# A helical minibinder against a GNAT acetyltransferase

A phenylalanine juts from a helix of our target, a GNAT family acetyltransferase from Ligilactobacillus salivarius. Two more aromatic rings share that helix, and nearby loops and strands offer backbone groups, a proline and charged side chains.

The target: MKEVEDLIIRKLSSNDLNDFREIITQKEVARMAGFAPVSSFASFYLSQMLQNGAWGLVVNKKVVGVICIYDLPVKNSNKKTGEIGFILNQNYWYRGYMSKAIREICSHVKEDYSQIKAITLVDNIASKKVLERNDFYFSETIMDNDEEKNIFLRNL

The starting binder, 93 residues long: MDKEAVRRYAEKLARDPEFAAVKDPSFQRGLQEILDAVLAARDSEALFTAGEDVILRRAPDLDPEERARREALLRKFRGKLLNFVALQEARRE

Backbone model:
């Protein structure tokens, strides 16, 4: 991954547990991502991220964010679709880190996917802005487990 | 852990179209075995590894893409189940 300013993007590793725990125990971050903000579950959530090939956003040797793209099951289709999930340490919001990271990752994987889907809580304005800056467009609102969520799509 | 609530959640989850559509009895048994492993866990370490052996069991007569898809579905079911348990713990705080 190419360093831009002080941001480095690399694969997440098991050694990133302490930085990852800090992110997921921030209550607003956890709520918007659907994680429980319980420190004892950090290793479980990290193992899920590692199994899905997550990228870490690194600032000054600290992992401050995570991006994952999950392959969606597609039958009898010419299209390959992924679902992107992302979290960022709340102390690092509003500095352009996530927007830059998503742009670089979408460019990196554009030969692997024809479309990327993102699903956010309807009140997650920060994620909506990041997605719109990265050429995602609103598709629909759904009800999922008694929560309203927006689906955003980007064609690659 | 409220085991009865976890069981009810898992039963509802198993009826979601993405899981219910896979009719293979070994896959459906895999969902049940994951639930049983989660319910049997006595501590956090056991919980976090519950059901991994079910997912790692190979079906060598499936083509690689279908095998990968089924493994991903089993991991998704397990992940949702463990997240439900985590949310119960968060509510007690």
């Amino acid at each position: 991954m190419k360093e831009v300013e002080d941001l480095i993007i690399r694969k997440l590793s098991s050694n990133d547990l302490n930085d990852f725990r800090e992110i997921i125990t921030q209550k607003e971050v956890a709520r918007m991502a659907g994680f429980a903000p319980v420190s004892s579950f950090a290793s479980f959530y990290l193992s899920q991220m590692l199994q899905n090939g997550a990228w870490g956003l690194v600032v000054n040797k600290k992992v401050v964010g995570v991006i994952c793209i999950y392959d969606l099951p597609v039958k009898n289709s010419n299209k390959k679709t992924g679902e992107i999930g992302f979290i960022l340490n709340q102390n690092y919001w509003y500095r352009g880190y996530m927007s830059k990271a998503i742009r670089e990752i979408c460019s990196h994987v554009k030969e692997d996917y024809s479309q990327i889907k993102a699903i956010t809580l309807v009140d997650n304005i920060a994620s909506k802005k990041v997605l719109e800056r990265n050429d995602f467009y609103f598709s629909e609102t759904i009800m999922d487990n008694d929560e309203e969520k927006n689906i955003f799509l980007r064609n690659l | 852990m409220d085991k009865e609530a976890v069981r009810r959640y898992a039963e509802k989850l198993a009826r979601d179209p993405e899981f219910a559509a896979v009719k293979d009895p070994s896959f459906q048994r895999g969902l049940q075995e994951i639930l049983d492993a989660v319910l049997a866990a006595r501590d956090s370490e056991a919980l976090f590894t519950a059901g991994e052996d079910v997912i790692l069991r190979r079906a060598p007569d499936l083509d690689p893409e279908e095998r990968a898809r089924r493994e991903a579905l089993l991991r998704k079911f397990r992940g949702k189940l463990l997240n439900f348990v985590a949310l119960q713990e968060a509510r007690r705080e």

Every structure and binding outcome here is computed, and none is measured. Each mutant is made from the best design so far, initially this starting binder, and compared with it.

## The aromatic helix and neighboring loops

On binder helix 6, L82 rests against target F44 and A86 against target F41. What follows from L to F at position 82 with A to G at position 86?

Prediction: Binding is expected to suffer greatly, and no reliable complex emerges. The ring may crowd F44, while glycine may loosen the helix.

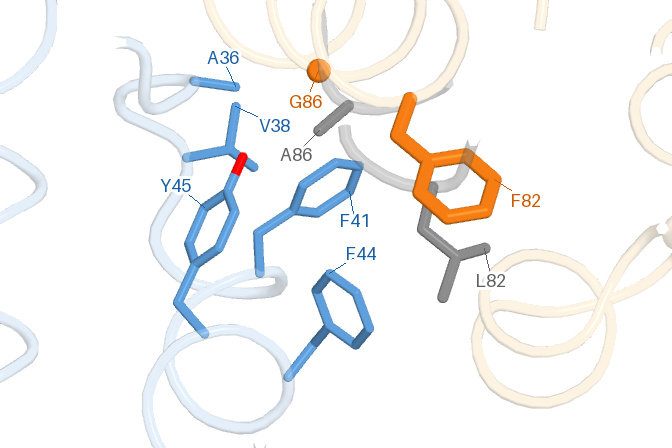
L to F at position 82 and A to G at position 86 near target F41 and F44, with old side chains gray, new ones orange and target residues blue. Dashes in these pictures mark polar contacts in a single prediction; only those that persist from model to model count as bonds in the text.

Also on helix 6, R69 lies against target P73, and N83 hydrogen bonds to target Y45 and the G34 backbone. What about R to A at position 69 with N to S at position 83?

Prediction: Predicted affinity is much lower, and the binder's placement is uncertain. Serine may be too short to bridge both partners of the asparagine.

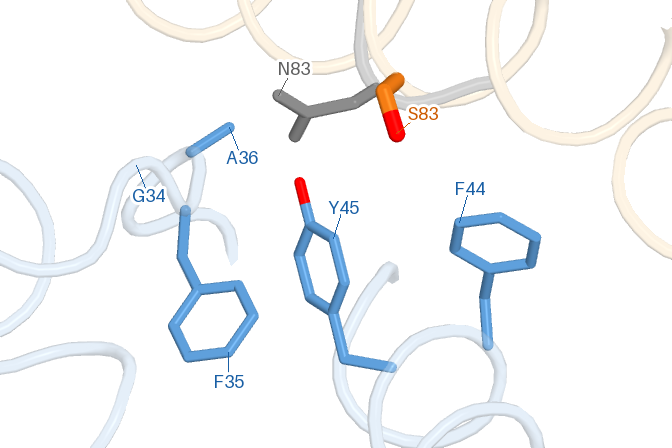
N to S at position 83, near target G34 and Y45.

F48, on binder helix 4, touches target F41 and F44, and binder L82 shares F44. How does F to L at position 48 fare with L to A at position 82?

Prediction: The pair is computed to be unfavorable, with no dependable pose. Shrinking both side chains probably leaves F44 poorly covered.

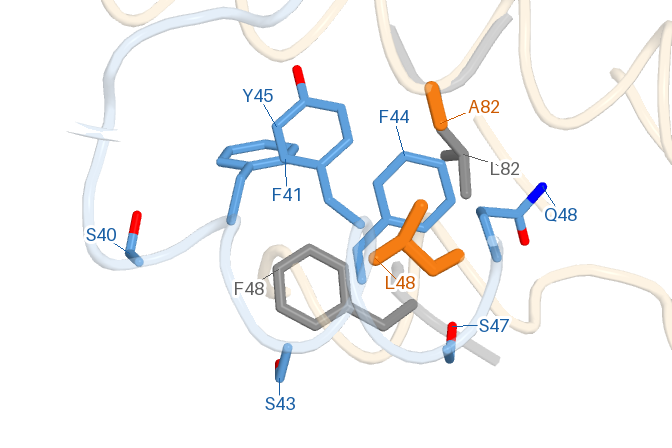
F to L at position 48 and L to A at position 82, laid onto the earlier pose beside target F41 and F44.

Binder N83 bridges target G34 and Y45, while the binder's terminal E93 grazes target V38. What do N to D at position 83 and E to Q at position 93 do?

Prediction: They are predicted to impair binding severely, leaving the arrangement unresolved. Aspartate keeps asparagine's shape but lacks its hydrogen bond donor and adds a charge, a plausible cause.

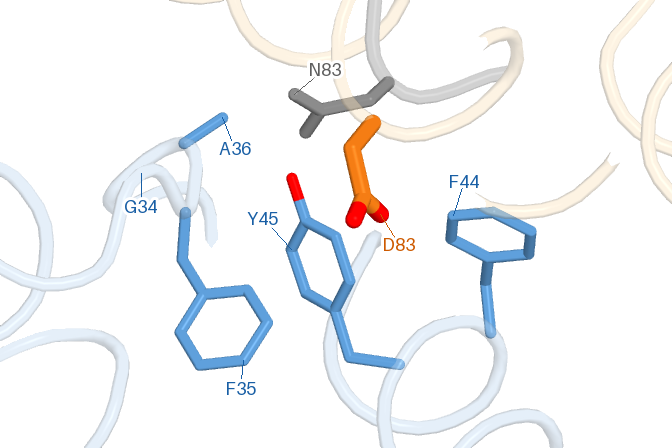
N to D at position 83, beside target G34, F35 and Y45.

Binder L47 and F48 both lean on target F41. Suppose we make L to R at position 47 and F to D at position 48?

Prediction: Predicted binding is far weaker, and no convincing pose forms. Charged groups are probably costly to bury against aromatic rings.

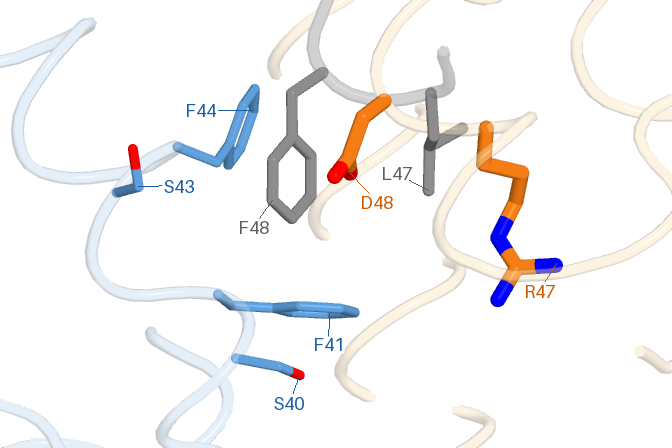
L to R at position 47 and F to D at position 48, facing target F41 and F44.

Return to binder R69, on target P73, and binder A86, on target F41. What comes of R to F at position 69 with A to I at position 86?

Prediction: This mutant is expected to hurt binding, and its contacts cannot be assigned. Isoleucine branches close to the backbone and may fit awkwardly here.

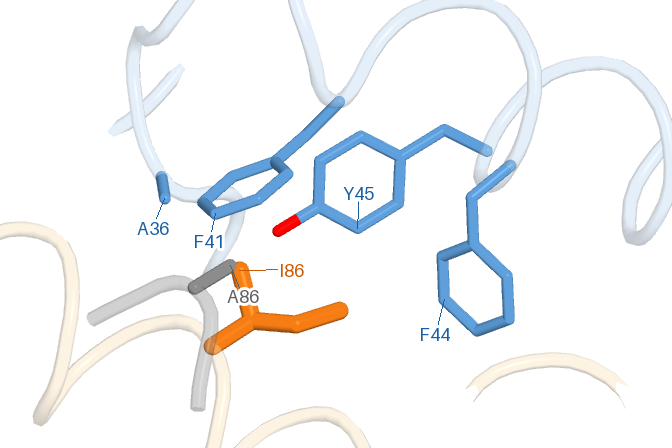
A to I at position 86, among target F41, F44 and Y45.

Binder F48 meets target F41 and F44, and R75 on binder helix 6 hydrogen bonds to target Q51. What would you expect from F to Y at position 48 with R to N at position 75?

Prediction: Predicted affinity is lower, with no trustworthy geometry. The added hydroxyl may lack a partner, or asparagine may fall short of Q51.

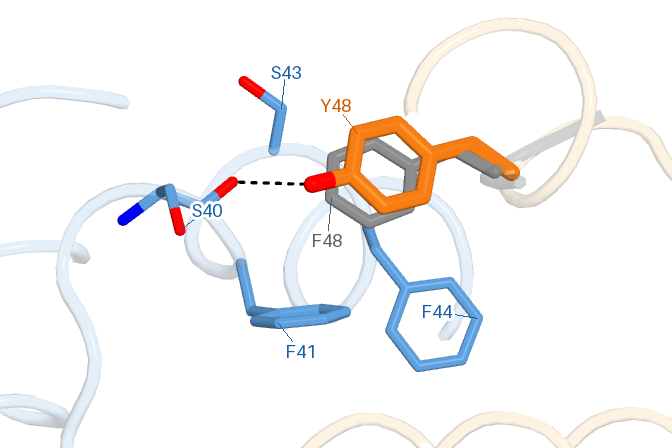
F to Y at position 48, near target F41 and F44.

Target F41 is pressed by binder L47 and only brushed by V85 on binder helix 6. How about L to S at position 47 with V to A at position 85?

Prediction: The combination is computed to be strongly unfavorable, and the binder finds no clear seat. Losing nonpolar bulk may weaken the interface or the binder's own fold.

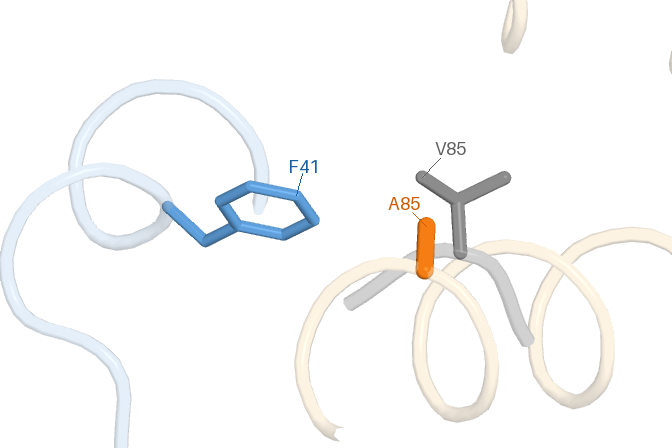
V to A at position 85, next to target F41.

Binder A86 and E89, a helical turn apart, both contact target F41. What happens with A to V at position 86 and E to Y at position 89?

Prediction: Predicted binding is much weaker, without a settled pose. Branched valine or the large tyrosine could obstruct F41.

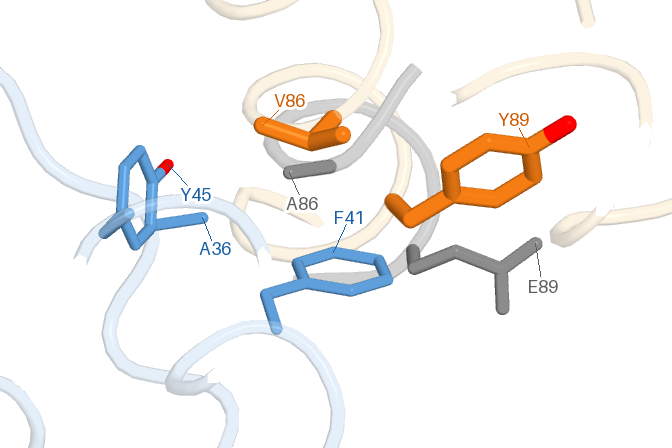
A to V at position 86 and E to Y at position 89, around target F41 and Y45.

Binder F48 covers target F41 and F44, whereas D53 on binder helix 5 has no consistent target partner. What of F to L at position 48 with D to R at position 53?

Prediction: Predicted affinity is essentially unchanged, so the starting binder remains the best design so far. Binder L48 reaches both rings, and R53 makes no lasting contact. Leucine seems adequate here, which casts suspicion on the alanine at position 82 in the earlier mutant containing L48.

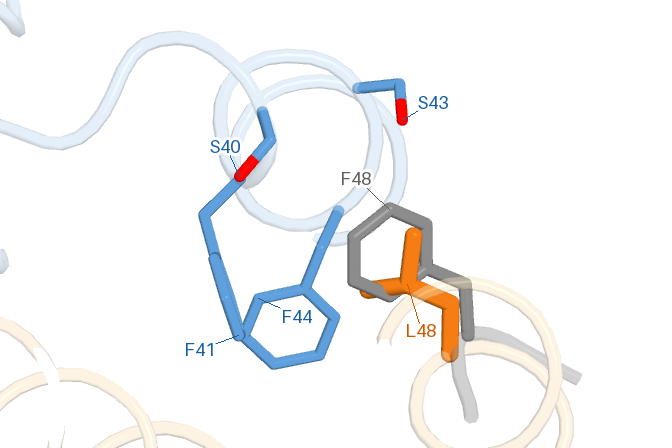
F to L at position 48, alongside target F41 and F44.

## Along helix 6, from the proline loop to the rings

Again, binder R69 sits on target P73 and binder A86 on target F41. Where do R to Y at position 69 and A to M at position 86 lead?

Prediction: They are predicted to improve binding, and both are carried forward. Binder Y69 contacts target P73 and K75, while M86 spans target F41, F44 and Y45. Binder E66 gains a salt bridge to target K75, although binder L47 leaves F41. Flexible, unbranched methionine may thread among the rings, but either replacement could supply the gain.

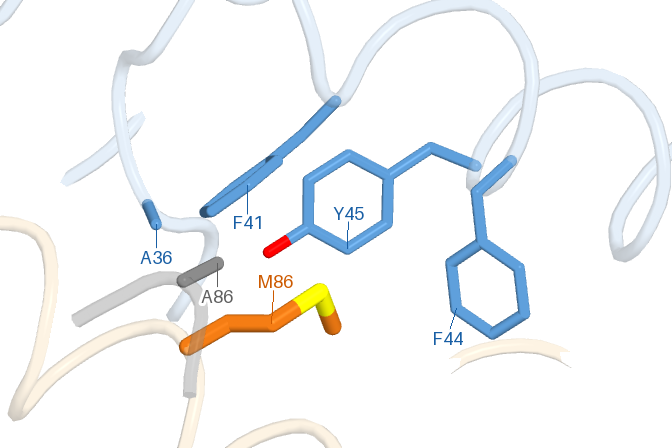
A to M at position 86, amid target F41, F44 and Y45.

Binder Y69 now meets target P73 and K75, and M86 lies among the target's rings. What results from Y to F at position 69 with M to R at position 86?

Prediction: This is expected to hurt a great deal, and no credible complex appears. Burying arginine's charge seems a likelier cause than losing a hydroxyl.

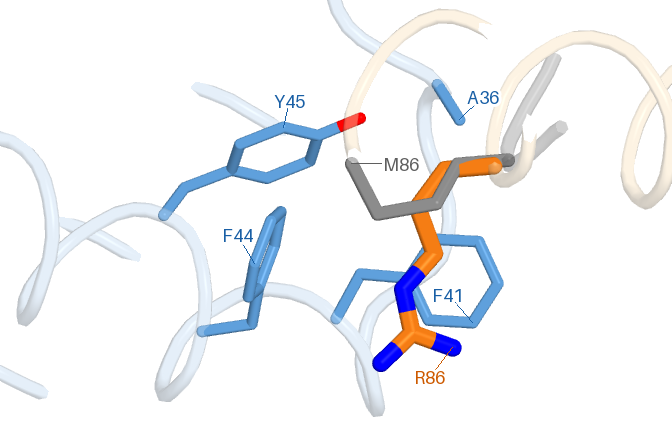
M to R at position 86, near target F41, F44 and Y45.

Take that same Y to F at position 69, beside target P73 and K75. What if it accompanies N to Y at position 83, the binder's link to target G34 and Y45?

Prediction: Modelled affinity is far lower, and the pose is indeterminate. Tyrosine is probably too large to reproduce the compact amide's hydrogen bonds.

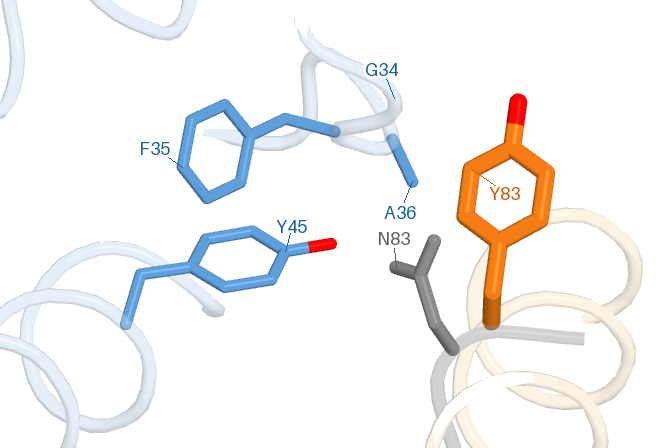
N to Y at position 83, by target G34, A36 and Y45.

A72 on binder helix 6 skims target P73, and M86 touches the target's aromatic cluster. How do A to I at position 72 and M to V at position 86 perform?

Prediction: They are predicted to impair binding, with no firm placement. Valine lacks methionine's reach and suits helices less well, while isoleucine might crowd P73.

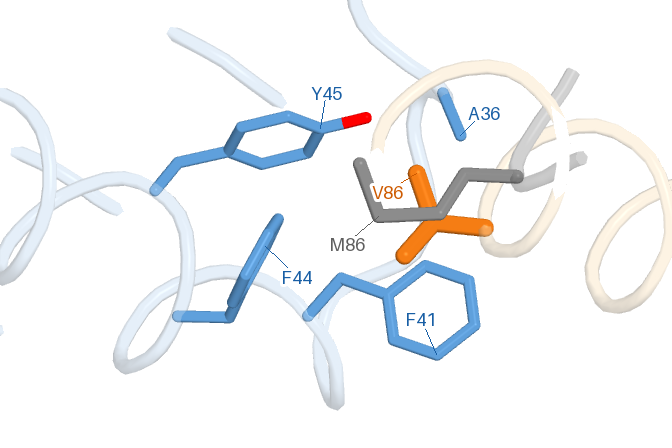
M to V at position 86, opposite target F41, F44 and Y45.

Binder N83 and M86 both meet target Y45, one by hydrogen bonding and one by packing. What follows N to E at position 83 with M to A at position 86?

Prediction: The mutant is computed to be highly unfavorable, and its interface is undefined. Since the starting binder accommodates A86, the longer, charged glutamate is the main suspect.

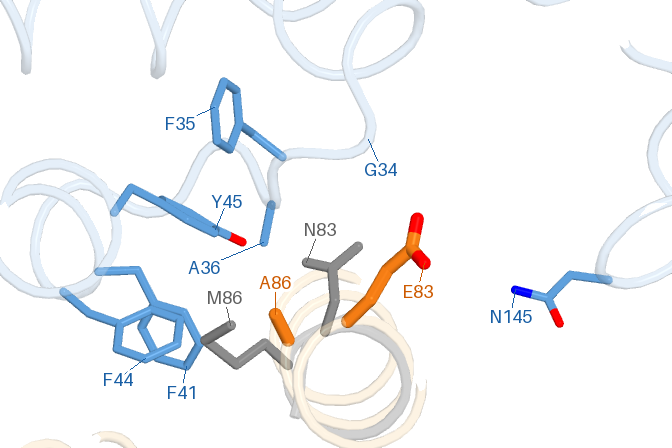
N to E at position 83 and M to A at position 86, near target G34, F41 and Y45.

Binder Y69 rests on target P73 and K75, while K76, further along helix 6, has no regular target contact. What about Y to L at position 69 with K to R at position 76?

Prediction: Predicted binding is much stronger, making this the best design so far. The binder shifts, with L69 against target D71 and P73, and R76 lying on target Y70 and forming a salt bridge with target E83. Arginine's flat, charged tip plausibly suits a ring beside an acid, though neither replacement is tested alone. Binder E18 also reaches target L72. There are apparent costs: E18 approaches the like charge of target E83, and binder E66 loses its salt bridge.

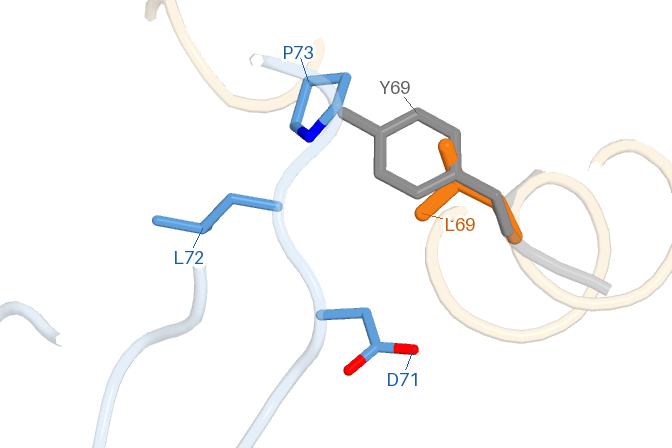
Y to L at position 69, near target D71, L72 and P73, with the old binder laid onto the new pose.

## The target's helical face and the loop around A36

Binder R75 lies against target Q51 and hydrogen bonds to it, while binder L87 covers target A36. What do R to K at position 75 and L to A at position 87 bring?

Prediction: They are expected to hurt substantially, and the binder cannot be placed reliably. Lysine keeps the charge but may miss the hydrogen bond, and alanine may leave A36 uncovered.

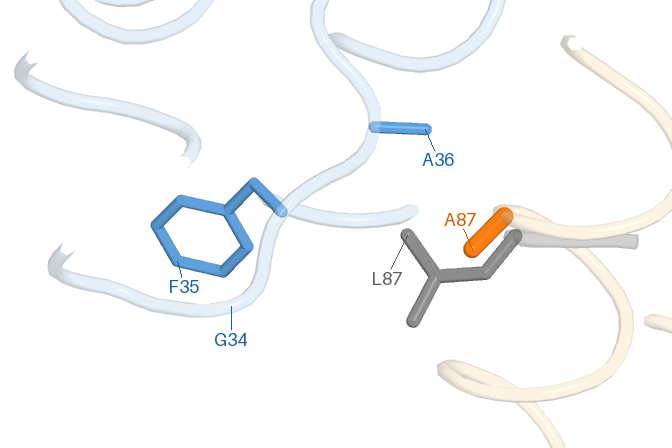
L to A at position 87, beside target G34, F35 and A36.

In the shifted pose, binder L82 touches target F44, and M86 touches target F41 and F44. How does L to V at position 82 fare with M to A at position 86?

Prediction: Predicted affinity is higher, and both replacements are kept. Binder V82 holds on to F44, and A86 to F41. Binder L47 and F48 regain contact with F41, and binder R75 adds a backbone hydrogen bond to target Q48. Smaller side chains may let helix 4 settle closer in this pose, though their separate effects are unknown.

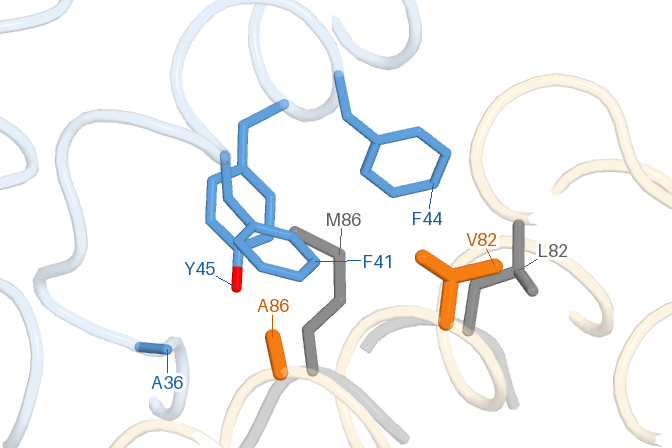
L to V at position 82 and M to A at position 86, facing target F41, F44 and Y45.

## The whole interface

That mutant is the best design overall: MDKEAVRRYAEKLARDPEFAAVKDPSFQRGLQEILDAVLAARDSEALFTAGEDVILRRAPDLDPEERALREALLRRFRGKLVNFVALQEARRE

Its predicted binding is far stronger than the starting binder's, and its interface is modelled with confidence. It carries R to L at position 69, K to R at position 76 and L to V at position 82, with position 86 back at alanine.

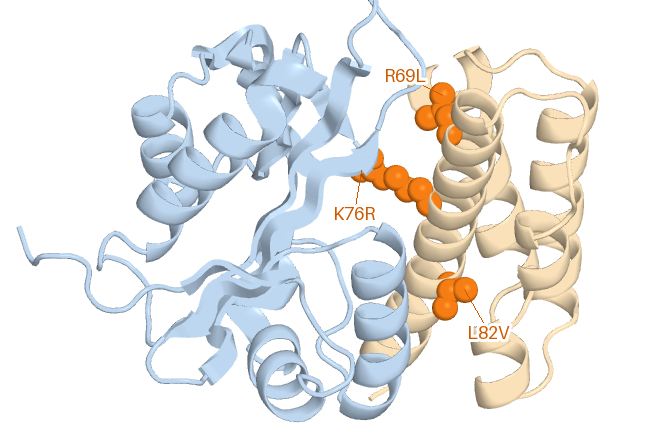
The final complex, with the target pale blue, the binder pale orange and side chains that differ from the start as orange spheres.

So what does this target want? The predictions favor a snug nonpolar cover for target F41 and F44: leucine at binder position 47, phenylalanine or perhaps leucine at 48, and valine at 82 paired with alanine at 86. Methionine at 86 also serves, in a different setting. They favor keeping binder N83 for target G34 and Y45, L87 for target A36, and R75 for target Q48 and Q51. Toward the proline loop, they favor binder L69 on target P73 together with R76 on target Y70 and E83.

Because the replacements come in pairs, the warnings are inferences. The predictions argue against replacing binder N83, placing charges at binder positions 47, 48 or 86, putting glycine, valine or isoleucine at 86, and trimming positions 47, 82 or 87 to very small side chains.